# Mutating a minibinder against the 33 kDa chaperonin

The target is the 33 kDa chaperonin from Thermoanaerobacter pseudethanolicus.

Target sequence: MRDYIVRATAYNNKILAIAAFSTQTAQKAKEIHNLTPTTCAALGRALTAVAMMRVMMKGEKDKVTLVIKGDGPIGNIVVVSNYPGIVKGYVGNPTVDLPLSEKGKLDVGKAVGKNGYVTVIKDIGLKEPYVGTVELQTGEIGEDIAYYFYTSEQVPSAVGVGVLVGKEGNVLASGGFIIQLLPNIEEEVVAKVEEALKNISSVTELLRKGYLPEDILNHILGEMGLNILERVDLKYECDCSQERFETAIIALGKEEIKKLIAEGQSVEAVCHFCGKKYLIEESRLKELLRIAEE

Starting binder sequence: MSKYIFPDFSFVPVGKIHEGKVDGRLVFYLAGNDSFAVYAKETDSGKFRLFIILDNDTIFELLKDYTEDEIRELYRRLKREYGLED

Modelled complex:
């Protein structure tokens, strides 16, 4: 099963809806960062949310970054999407492994903590990016992103994200939804949407039952004129390269490159988003020094 | 307003070099412009690793340990080389 995102509308285009199936995306993140069940659930929820948020943006070169800084043991969560259906991310402390919550679920809220903030950075090609920062509410991520939309963007939103991890640590299912209500929507419609949301199972229970993104949206909005507009393929992908690593070394400046050459050792680095390792040998360092001197 | 964003930490000026803490570890901001930033982060050994951020979306961790003195010297070199001011 390939990961994907569905974009939809309902109620004569006054309700916007996104849903995602992100099982392979969360599994890839788990493998890259060697995540525990706890940190896999946290990063998987964040990856799913940001992927959906990016599809909501209209510009081909638009970028969105989510930063969650809580007081929990996971540290910071950072997720980036630079293209629809492409997402990458990391957590500060990937080895955190917590007991299940009181409800028998992976305890993302405790991993993230309740004290801190959520920052969303949207770069739409203007001189400066748009930055919204709000206080962390629950640490569960979905509710915190809904609070961001409500408070910073003034768009009433429901956000559900979930990751189901098996006994052996593999991702069994991952996905979510975002539902947004446009301004001036009738109060009766708002009440119907809220009632539908109160009556559904959690995202992980829907995923366990085999719900696809379309099924999730139909479950919530099927009686409100749901109209599926497009499907967008989704994957975890980083665009680091040897060329970009060499650019990073040039940025250290010619004197530092000279020092590295004098030490007689190759230069190694690891990409923080995907863990790929890079090497520049002494002969190539000398070439880069000439470039830096130009 | 700067287009440069590194969301992992807050910087607190100390002398002419900006420093902060991330997860209890000392971090120094060394240099940056619209295209890149260079940070040093304290390791378990009390030495430092460099992180080089490109385009606010790519991060390379250099696998070389630096002493704090080496980091402060690198800061001075980068400030001079790029004409940066505090």
């Amino acid at each position: 099963m390939r990961d994907y995102i569905v974009r939809a509308t309902a109620y004569n285009n006054k309700i916007l809806a996104i849903a995602a199936f992100s099982t392979q995306t969360a599994q890839k993140a788990k493998e890259i960062h060697n995540l525990t069940p706890t940190t896999c659930a946290a990063l998987g929820r964040a990856l799913t949310a940001v992927a959906m948020m990016r599809v909501m943006m209209k510009g081909e070169k638009d970028k969105v970054t989510l930063v969650i800084k809580g007081d929990g043991p996971i540290g910071n969560i950072v997720v980036v999407s630079n293209y629809p259906g492409i997402v990458k991310g990391y957590v500060g402390n990937p080895t955190v492994d917590l007991p299940l919550s009181e409800k028998g679920k992976l305890d993302v809220g405790k991993a993230v903590g309740k004290n801190g903030y959520v920052t969303v950075i949207k770069d739409i090609g203007l001189k400066e990016p748009y930055v919204g920062t709000v206080e962390l509410q629950t640490g569960e991520i979905g509710e915190d992103i809904a609070y961001y939309f409500y408070t910073s963007e003034q768009v009433p939103s429901a956000v559900g994200v979930g990751v189901l991890v098996g006994k052996e640590g593999n991702v069994l299912a991952s996905g979510g939804f975002i539902i947004q209500l446009l301004p001036n929507i009738e109060e009766e419609v708002v009440a119907k949407v809220e009632e539908a949301l109160k009556n559904i199972s959690s995202v992980t229970e829907l995923l366990r039952k085999g719900y696809l993104p379309e099924d999730i949206l139909n479950h919530i909005l099927g009686e409100m004129g749901l109209n599926i507009l497009e499907r967008v393929d989704l994957k975890y992908e980083c665009d680091c390269s040897q060329e970009r690593f060499e650019t990073a070394i040039i940025a250290l400046g010619k004197e530092e490159i000279k020092k590295l050459i004098a030490e007689g050792q190759s230069v190694e680095a690891v990409c923080h988003f995907c863990g790929k390792k890079y090497l520049i040998e002494e002969s190539r360092l000398k070439e880069l020094l000439r470039i830096a001197e130009e | 307003m700067s287009k440069y964003i590194f969301p992992d930490f807050s910087f607190v000026p100390v002398g002419k070099i900006h420093e902060g803490k991330v997860d209890g570890r000392l971090v120094f901001y060394l240099a940056g412009n619209d295209s890149f930033a260079v940070y040093a982060k304290e390791t378990d050994s009390g030495k430092f690793r460099l992180f080089i951020i490109l385009d606010n979306d790519t991060i390379f961790e250099l696998l070389k340990d630096y002493t704090e003195d080496e980091i402060r010297e690198l800061y001075r070199r980068l400030k001079r080389e790029y004409g940066l001011e505090d």

Every structure and change in binding described here is a computational prediction, not an experimental observation.

## 1. N56R

Checked in silico, N56R looks like a major downgrade from the starting design, our first baseline. The binder's N56 sits in a loop with no steady target contact, yet with arginine there, the model cannot confidently place the binder. Lost side-chain contacts cannot explain this. Possibly a long, positive side chain disrupts the neighboring D55 and D57, which both form salt bridges with the target's R244.

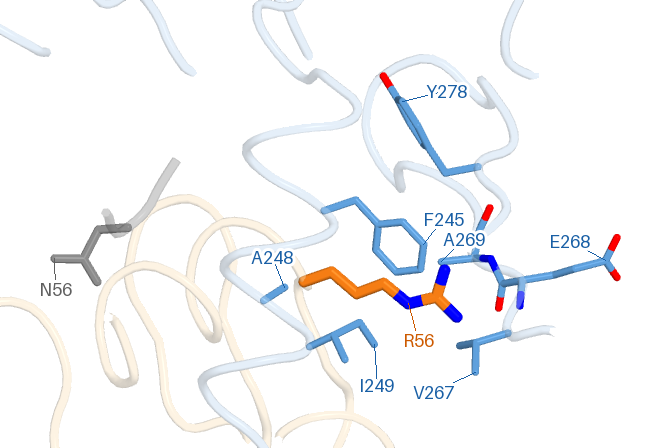
N56R is overlaid on the earlier pose, with the old side chain in gray, the new one in orange, and target residues including F245, A248 and Y278 in blue. Each close-up shows one of several predicted models, with close polar atoms joined by dashes; the text follows the consensus of the predictions, so the two can differ.

## 2. L74F

Per the model, L74F moves binding neither up nor down. In the binder's helix, L74 rests against the target's E256, and the larger phenylalanine reaches L252 as well. Elsewhere, the binder's P7 and D8 lose contacts with the target's V67, V78 and Y90. The ring appears to fit but brings no net benefit, so L74 stays.

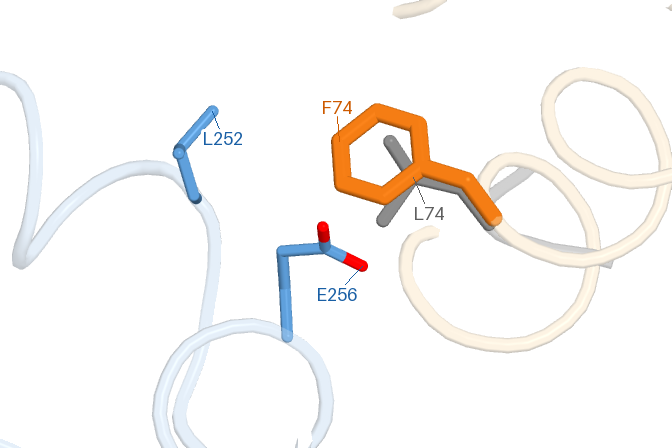
L74F is shown with the target's L252 and E256.

## 3. I59T

Applied to this binder, I59T is predicted to be neutral. I59 lies in a binder strand, making a backbone hydrogen bond with the target's H272 and packing against Y90, H272 and F273. The smaller, polar threonine keeps only the H272 contacts, while the binder's D57 trades salt bridges with the target's K63 and R244 for one with K88. The backbone bond, available to either residue, may matter more than the aromatic packing. The baseline keeps isoleucine.

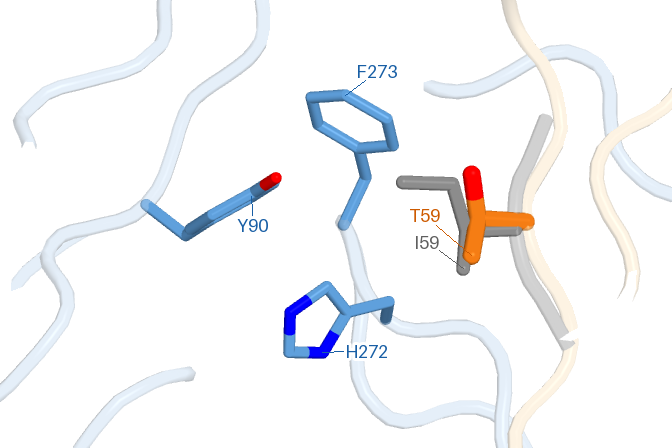
I59T is shown with the target's Y90, H272 and F273.

## 4. L78Y

Our model suggests that L78Y leaves recognition of the target essentially unchanged. The binder's helical L78 packs against the target's L252. Tyrosine does too, and adds a hydrogen bond to that residue's backbone. However, the binder's L50, L74 and E81 lose packing contacts nearby, so making room for the ring may cancel the gain. The mutation is not kept.

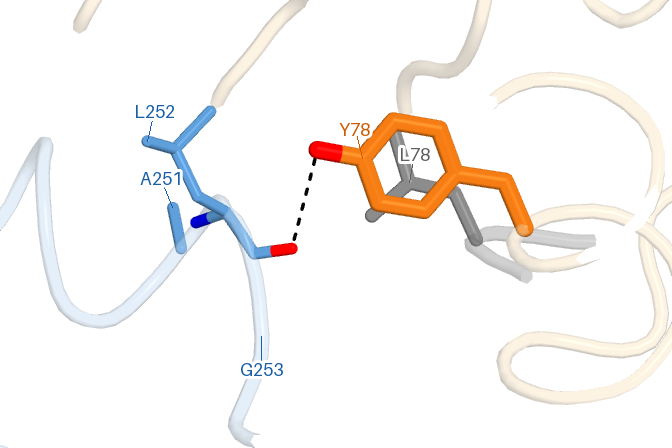
L78Y is shown with the target's A251, L252 and G253.

## 5. F36L

The F36L mutation spares predicted affinity. From a binder strand, F36 touches the target's A251, and leucine does the same, suggesting that this small hydrophobic spot needs no aromatic ring. The binder's L62 gains contact with the target's I249, while its P7 and D8 lose their contacts. With no net gain, F36 remains.

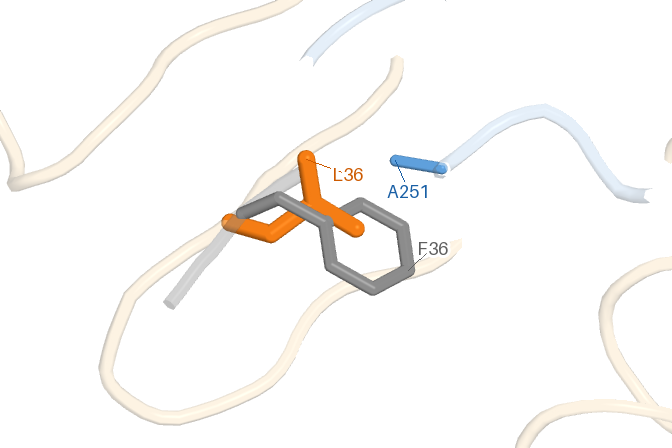
F36L is shown with the target's A251.

## 6. E70P

With E70P, predicted binding worsens dramatically. The binder's E70 forms a salt bridge with the target's K259, whereas the proline mutant yields no reliable model of the complex. Proline removes the charge, but it also restricts the backbone and lacks the amide hydrogen used in helical hydrogen bonds. Since this position lies in the binder's helix, distortion is a plausible cause. The mutant is discarded.

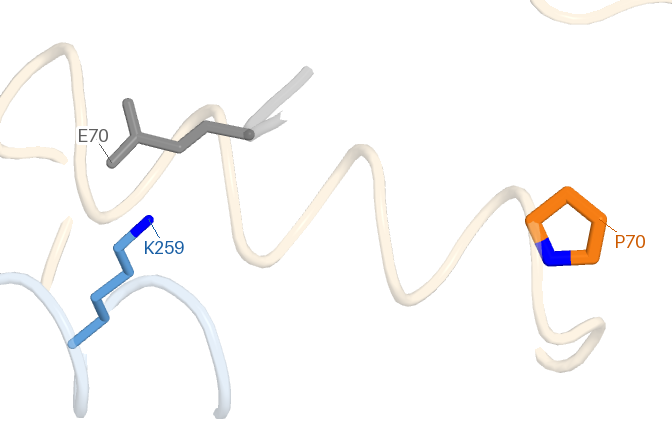
E70P is overlaid on the earlier pose beside the target's K259.

## 7. L54D

In silico, L54D looks like a wash. The binder's strand residue L54 packs against R244, T247 and A248 on a target helix. Aspartate gives up that packing for a salt bridge with R244, and the binder's D55 and N56 gain hydrogen bonds to the target's K63, though D57 loses its salt bridge there. Beside an arginine, charge pairing can apparently substitute for hydrophobic contact. The baseline is unchanged.

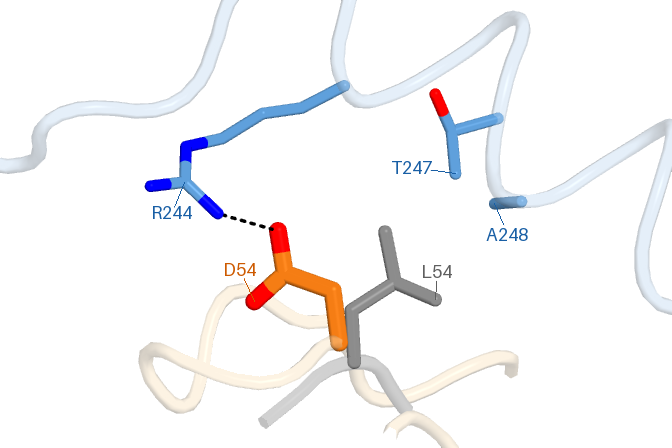
L54D is shown with the target's R244, T247 and A248.

## 8. D57E

After D57E, modelled binding stays level with the baseline. The binder's D57 forms salt bridges with the target's K63 and R244 and a hydrogen bond with N82. Glutamate, one carbon longer, keeps the K63 bridge and a backbone hydrogen bond to the target's K88, but loses R244 and N82. Both acids sit near the target's negative D239. This mostly positive patch seems to accept either length, and D57 stays.

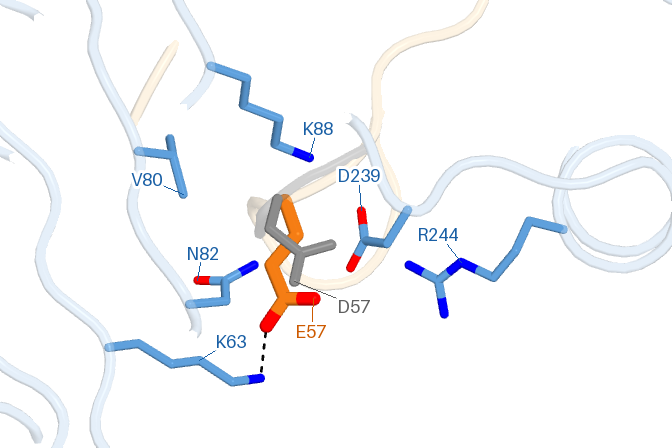
D57E is shown with target residues including K63, N82, K88, D239 and R244.

## 9. L63R

L63R is predicted to neither help nor harm binding. The binder's loop residue L63 makes a backbone hydrogen bond with the target's E268 and packs against E268 and A269. Arginine preserves all this and also reaches V270, probably because its long carbon stem can pack much as leucine does. It forms no salt bridge with E268, and it is not carried forward.

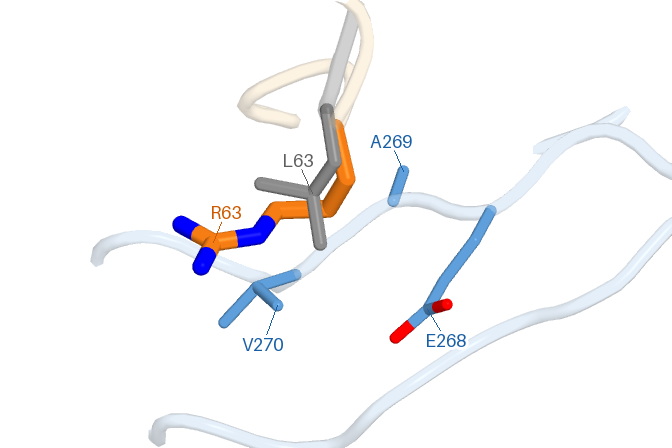
L63R is shown with the target's E268, A269 and V270.

## 10. L63T

The model suggests that L63T has no real effect on recognition. Threonine loses leucine's contact with the target's A269, but keeps the backbone bond and packing with E268 and adds a hydrogen bond to its backbone. Next door, the binder's L62 shifts from the target's V267 to I249. Leucine, arginine and threonine fare alike, suggesting that this position works mainly through its backbone. Leucine stays.

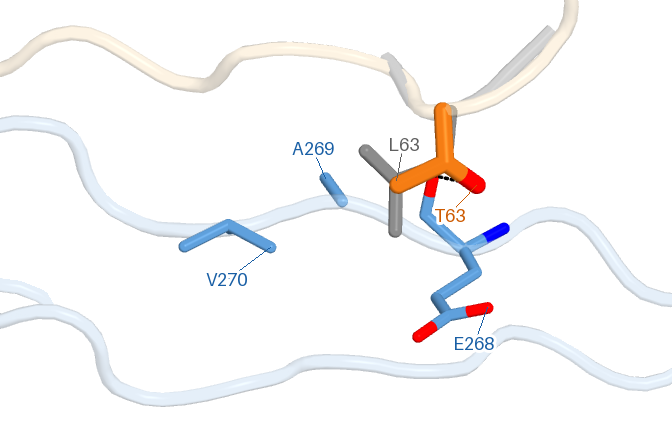
L63T is shown with the target's E268, A269 and V270.

## 11. E81Q

The E81Q mutation boosts predicted affinity. In the binder's helix, E81 packs against the target's G253 and hydrogen-bonds to the backbone of K254. Glutamine instead bonds to the backbone of the target's A251. Its neutral amide can donate a hydrogen bond to a backbone carbonyl, which charged glutamate cannot. Shedding a negative charge near the target's E255 and E256 may help too. Although the binder's E70 now lies near the target's like-charged E263, this mutant becomes the baseline.

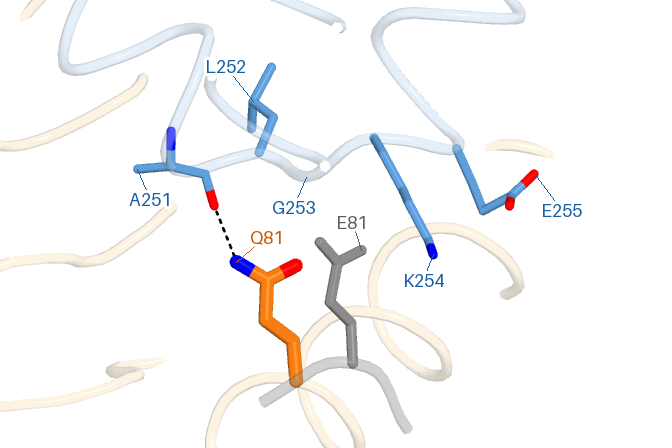
E81Q is shown with the target's A251, L252, G253, K254 and E255.

## 12. F9G

When F9G is added to the new baseline, predicted binding improves. The binder's strand residue F9 only grazes the target's K69 and N76, and glycine makes similarly faint contact with these and V67. The clearer changes involve its neighbors: the binder's S10 gains a hydrogen bond to the target's K69, and F11 packs against V67. Farther away, the binder's L62 moves from the target's V267 to I249.

Replacing an underused ring with flexible glycine may let this stretch settle against the target's sheet. The baseline now carries E81Q and F9G.

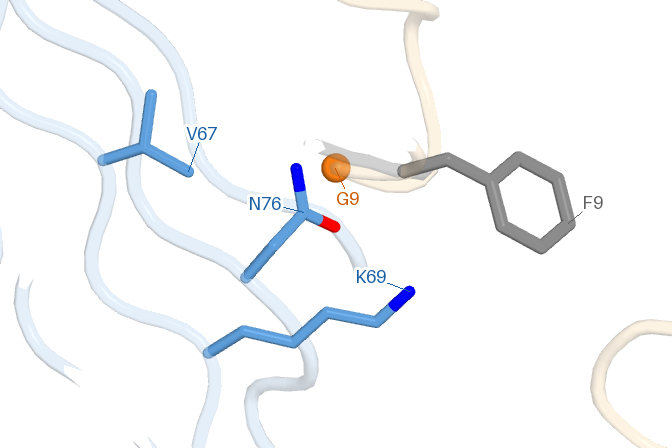
F9G is shown with the target's V67, K69 and N76.

## 13. Y82V

Checked computationally, Y82V looks about even with the baseline. The binder's helical Y82 hydrogen-bonds to the backbone of the target's A251, while the short, nonpolar valine makes no lasting contact. Elsewhere, the binder's D57 loses its salt bridges, and its F11 and D23 gain contacts with the target's I121 and N93, respectively. The tyrosine's bond seems dispensable or compensated for, but Y82 is retained.

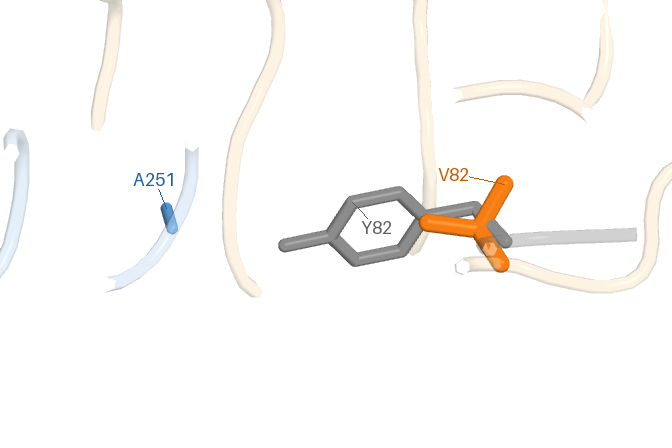
Y82V is shown with the target's A251.

## 14. F11I

According to the model, F11I neither raises nor lowers binding. The binder's strand residue F11 lies against the target's V67 and T119, and isoleucine reaches only T119. Meanwhile, the binder's I5 picks up the target's V78, and D57 switches its salt bridges to the target's K88. A smaller hydrophobic side chain appears adequate here, though no better, so F11 stays.

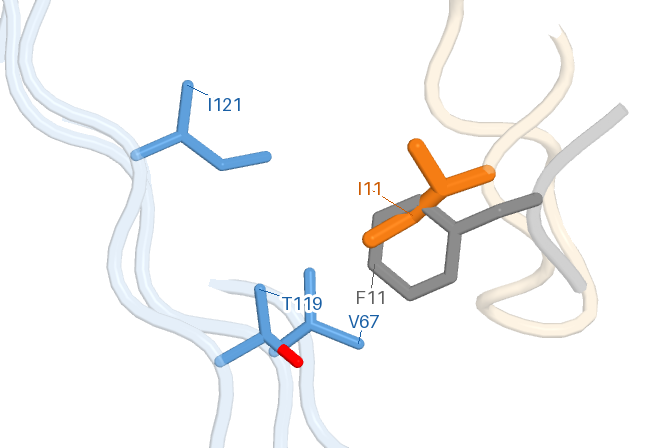
F11I is shown with the target's V67, T119 and I121.

## 15. E70K

On this baseline, E70K is predicted to be neutral for binding. The binder's E70 now sits near the target's negative E263, with no salt bridge to K259. Lysine removes that like-charge pairing without making a steady contact of its own, and the binder's E73 pairs with the target's K259. Tolerance of a charge reversal suggests that proline's problem was the backbone. The mutation is not adopted.

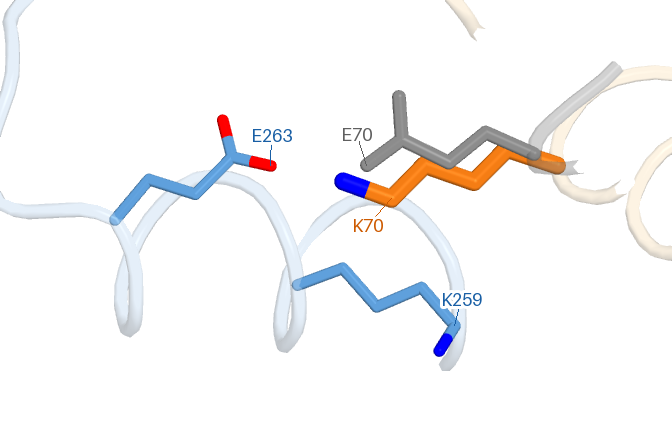
E70K is shown with the target's K259 and E263.

## 16. E70R

Our model suggests that E70R makes little difference to recognition. In place of glutamate's like-charge pairing, arginine forms salt bridges with the target's E256 and E263 and packs against K259. The binder's E73 again pairs with the target's K259. These attractive contacts bring no net gain, perhaps because exposed charges already interact well with water. The baseline stands.

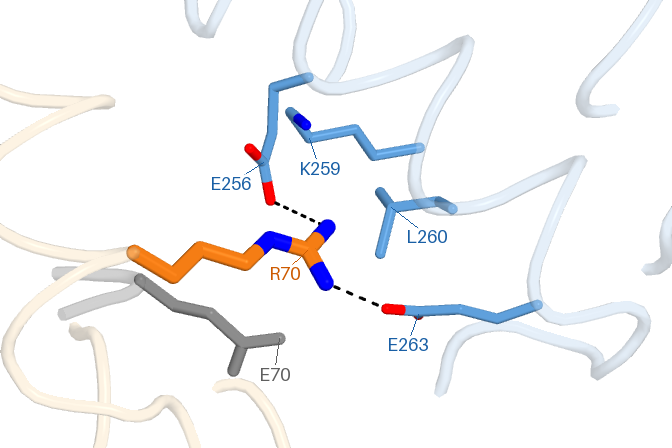
E70R is shown with the target's E256, K259, L260 and E263.

## What this target wants from a binder

The best design carries E81Q and F9G. It is predicted to bind far better than the starting design, with a confidently modelled interface.

Final binder sequence: MSKYIFPDGSFVPVGKIHEGKVDGRLVFYLAGNDSFAVYAKETDSGKFRLFIILDNDTIFELLKDYTEDEIRELYRRLKRQYGLED

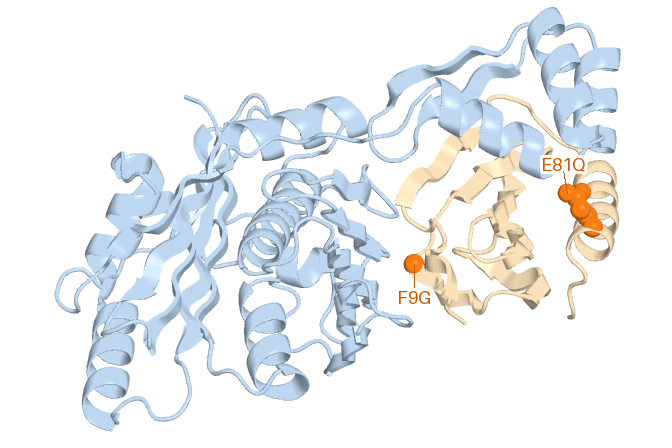
The final complex is shown with the target in pale blue, the binder in pale orange, and the mutated side chains as orange spheres.

The predictions favor a binder strand that pairs with the target's backbone, joining binder residues 59, 61 and 63 to the target's H272, V270 and E268. Side chains at 59 and 63 can vary. Hydrophobic residues cover the target's F245, A248, I249 and L252, chiefly the binder's F60, L62, I52, L50, F36 and L78. The first four were never mutated, so their importance is inferred from contacts alone. The binder's acidic D55 and D57 complement the target's R244, with D57 also reaching K63, and position 54 accepts leucine or aspartate.

The predicted gains come at the margins. Binder position 81 favors neutral glutamine over glutamate, though its A251 hydrogen bond does not persist in the final model. Position 9 favors glycine over phenylalanine, with the binder's S10 bonding to the target's K69 and hydrophobic I5 and F11 covering the target's V67.

The predictions argue strongly against arginine at binder position 56 and proline at 70, where glutamate, lysine and arginine all serve about equally. Larger rings at 74 or 78 and extra salt bridges at 70 add contacts without improving predicted binding.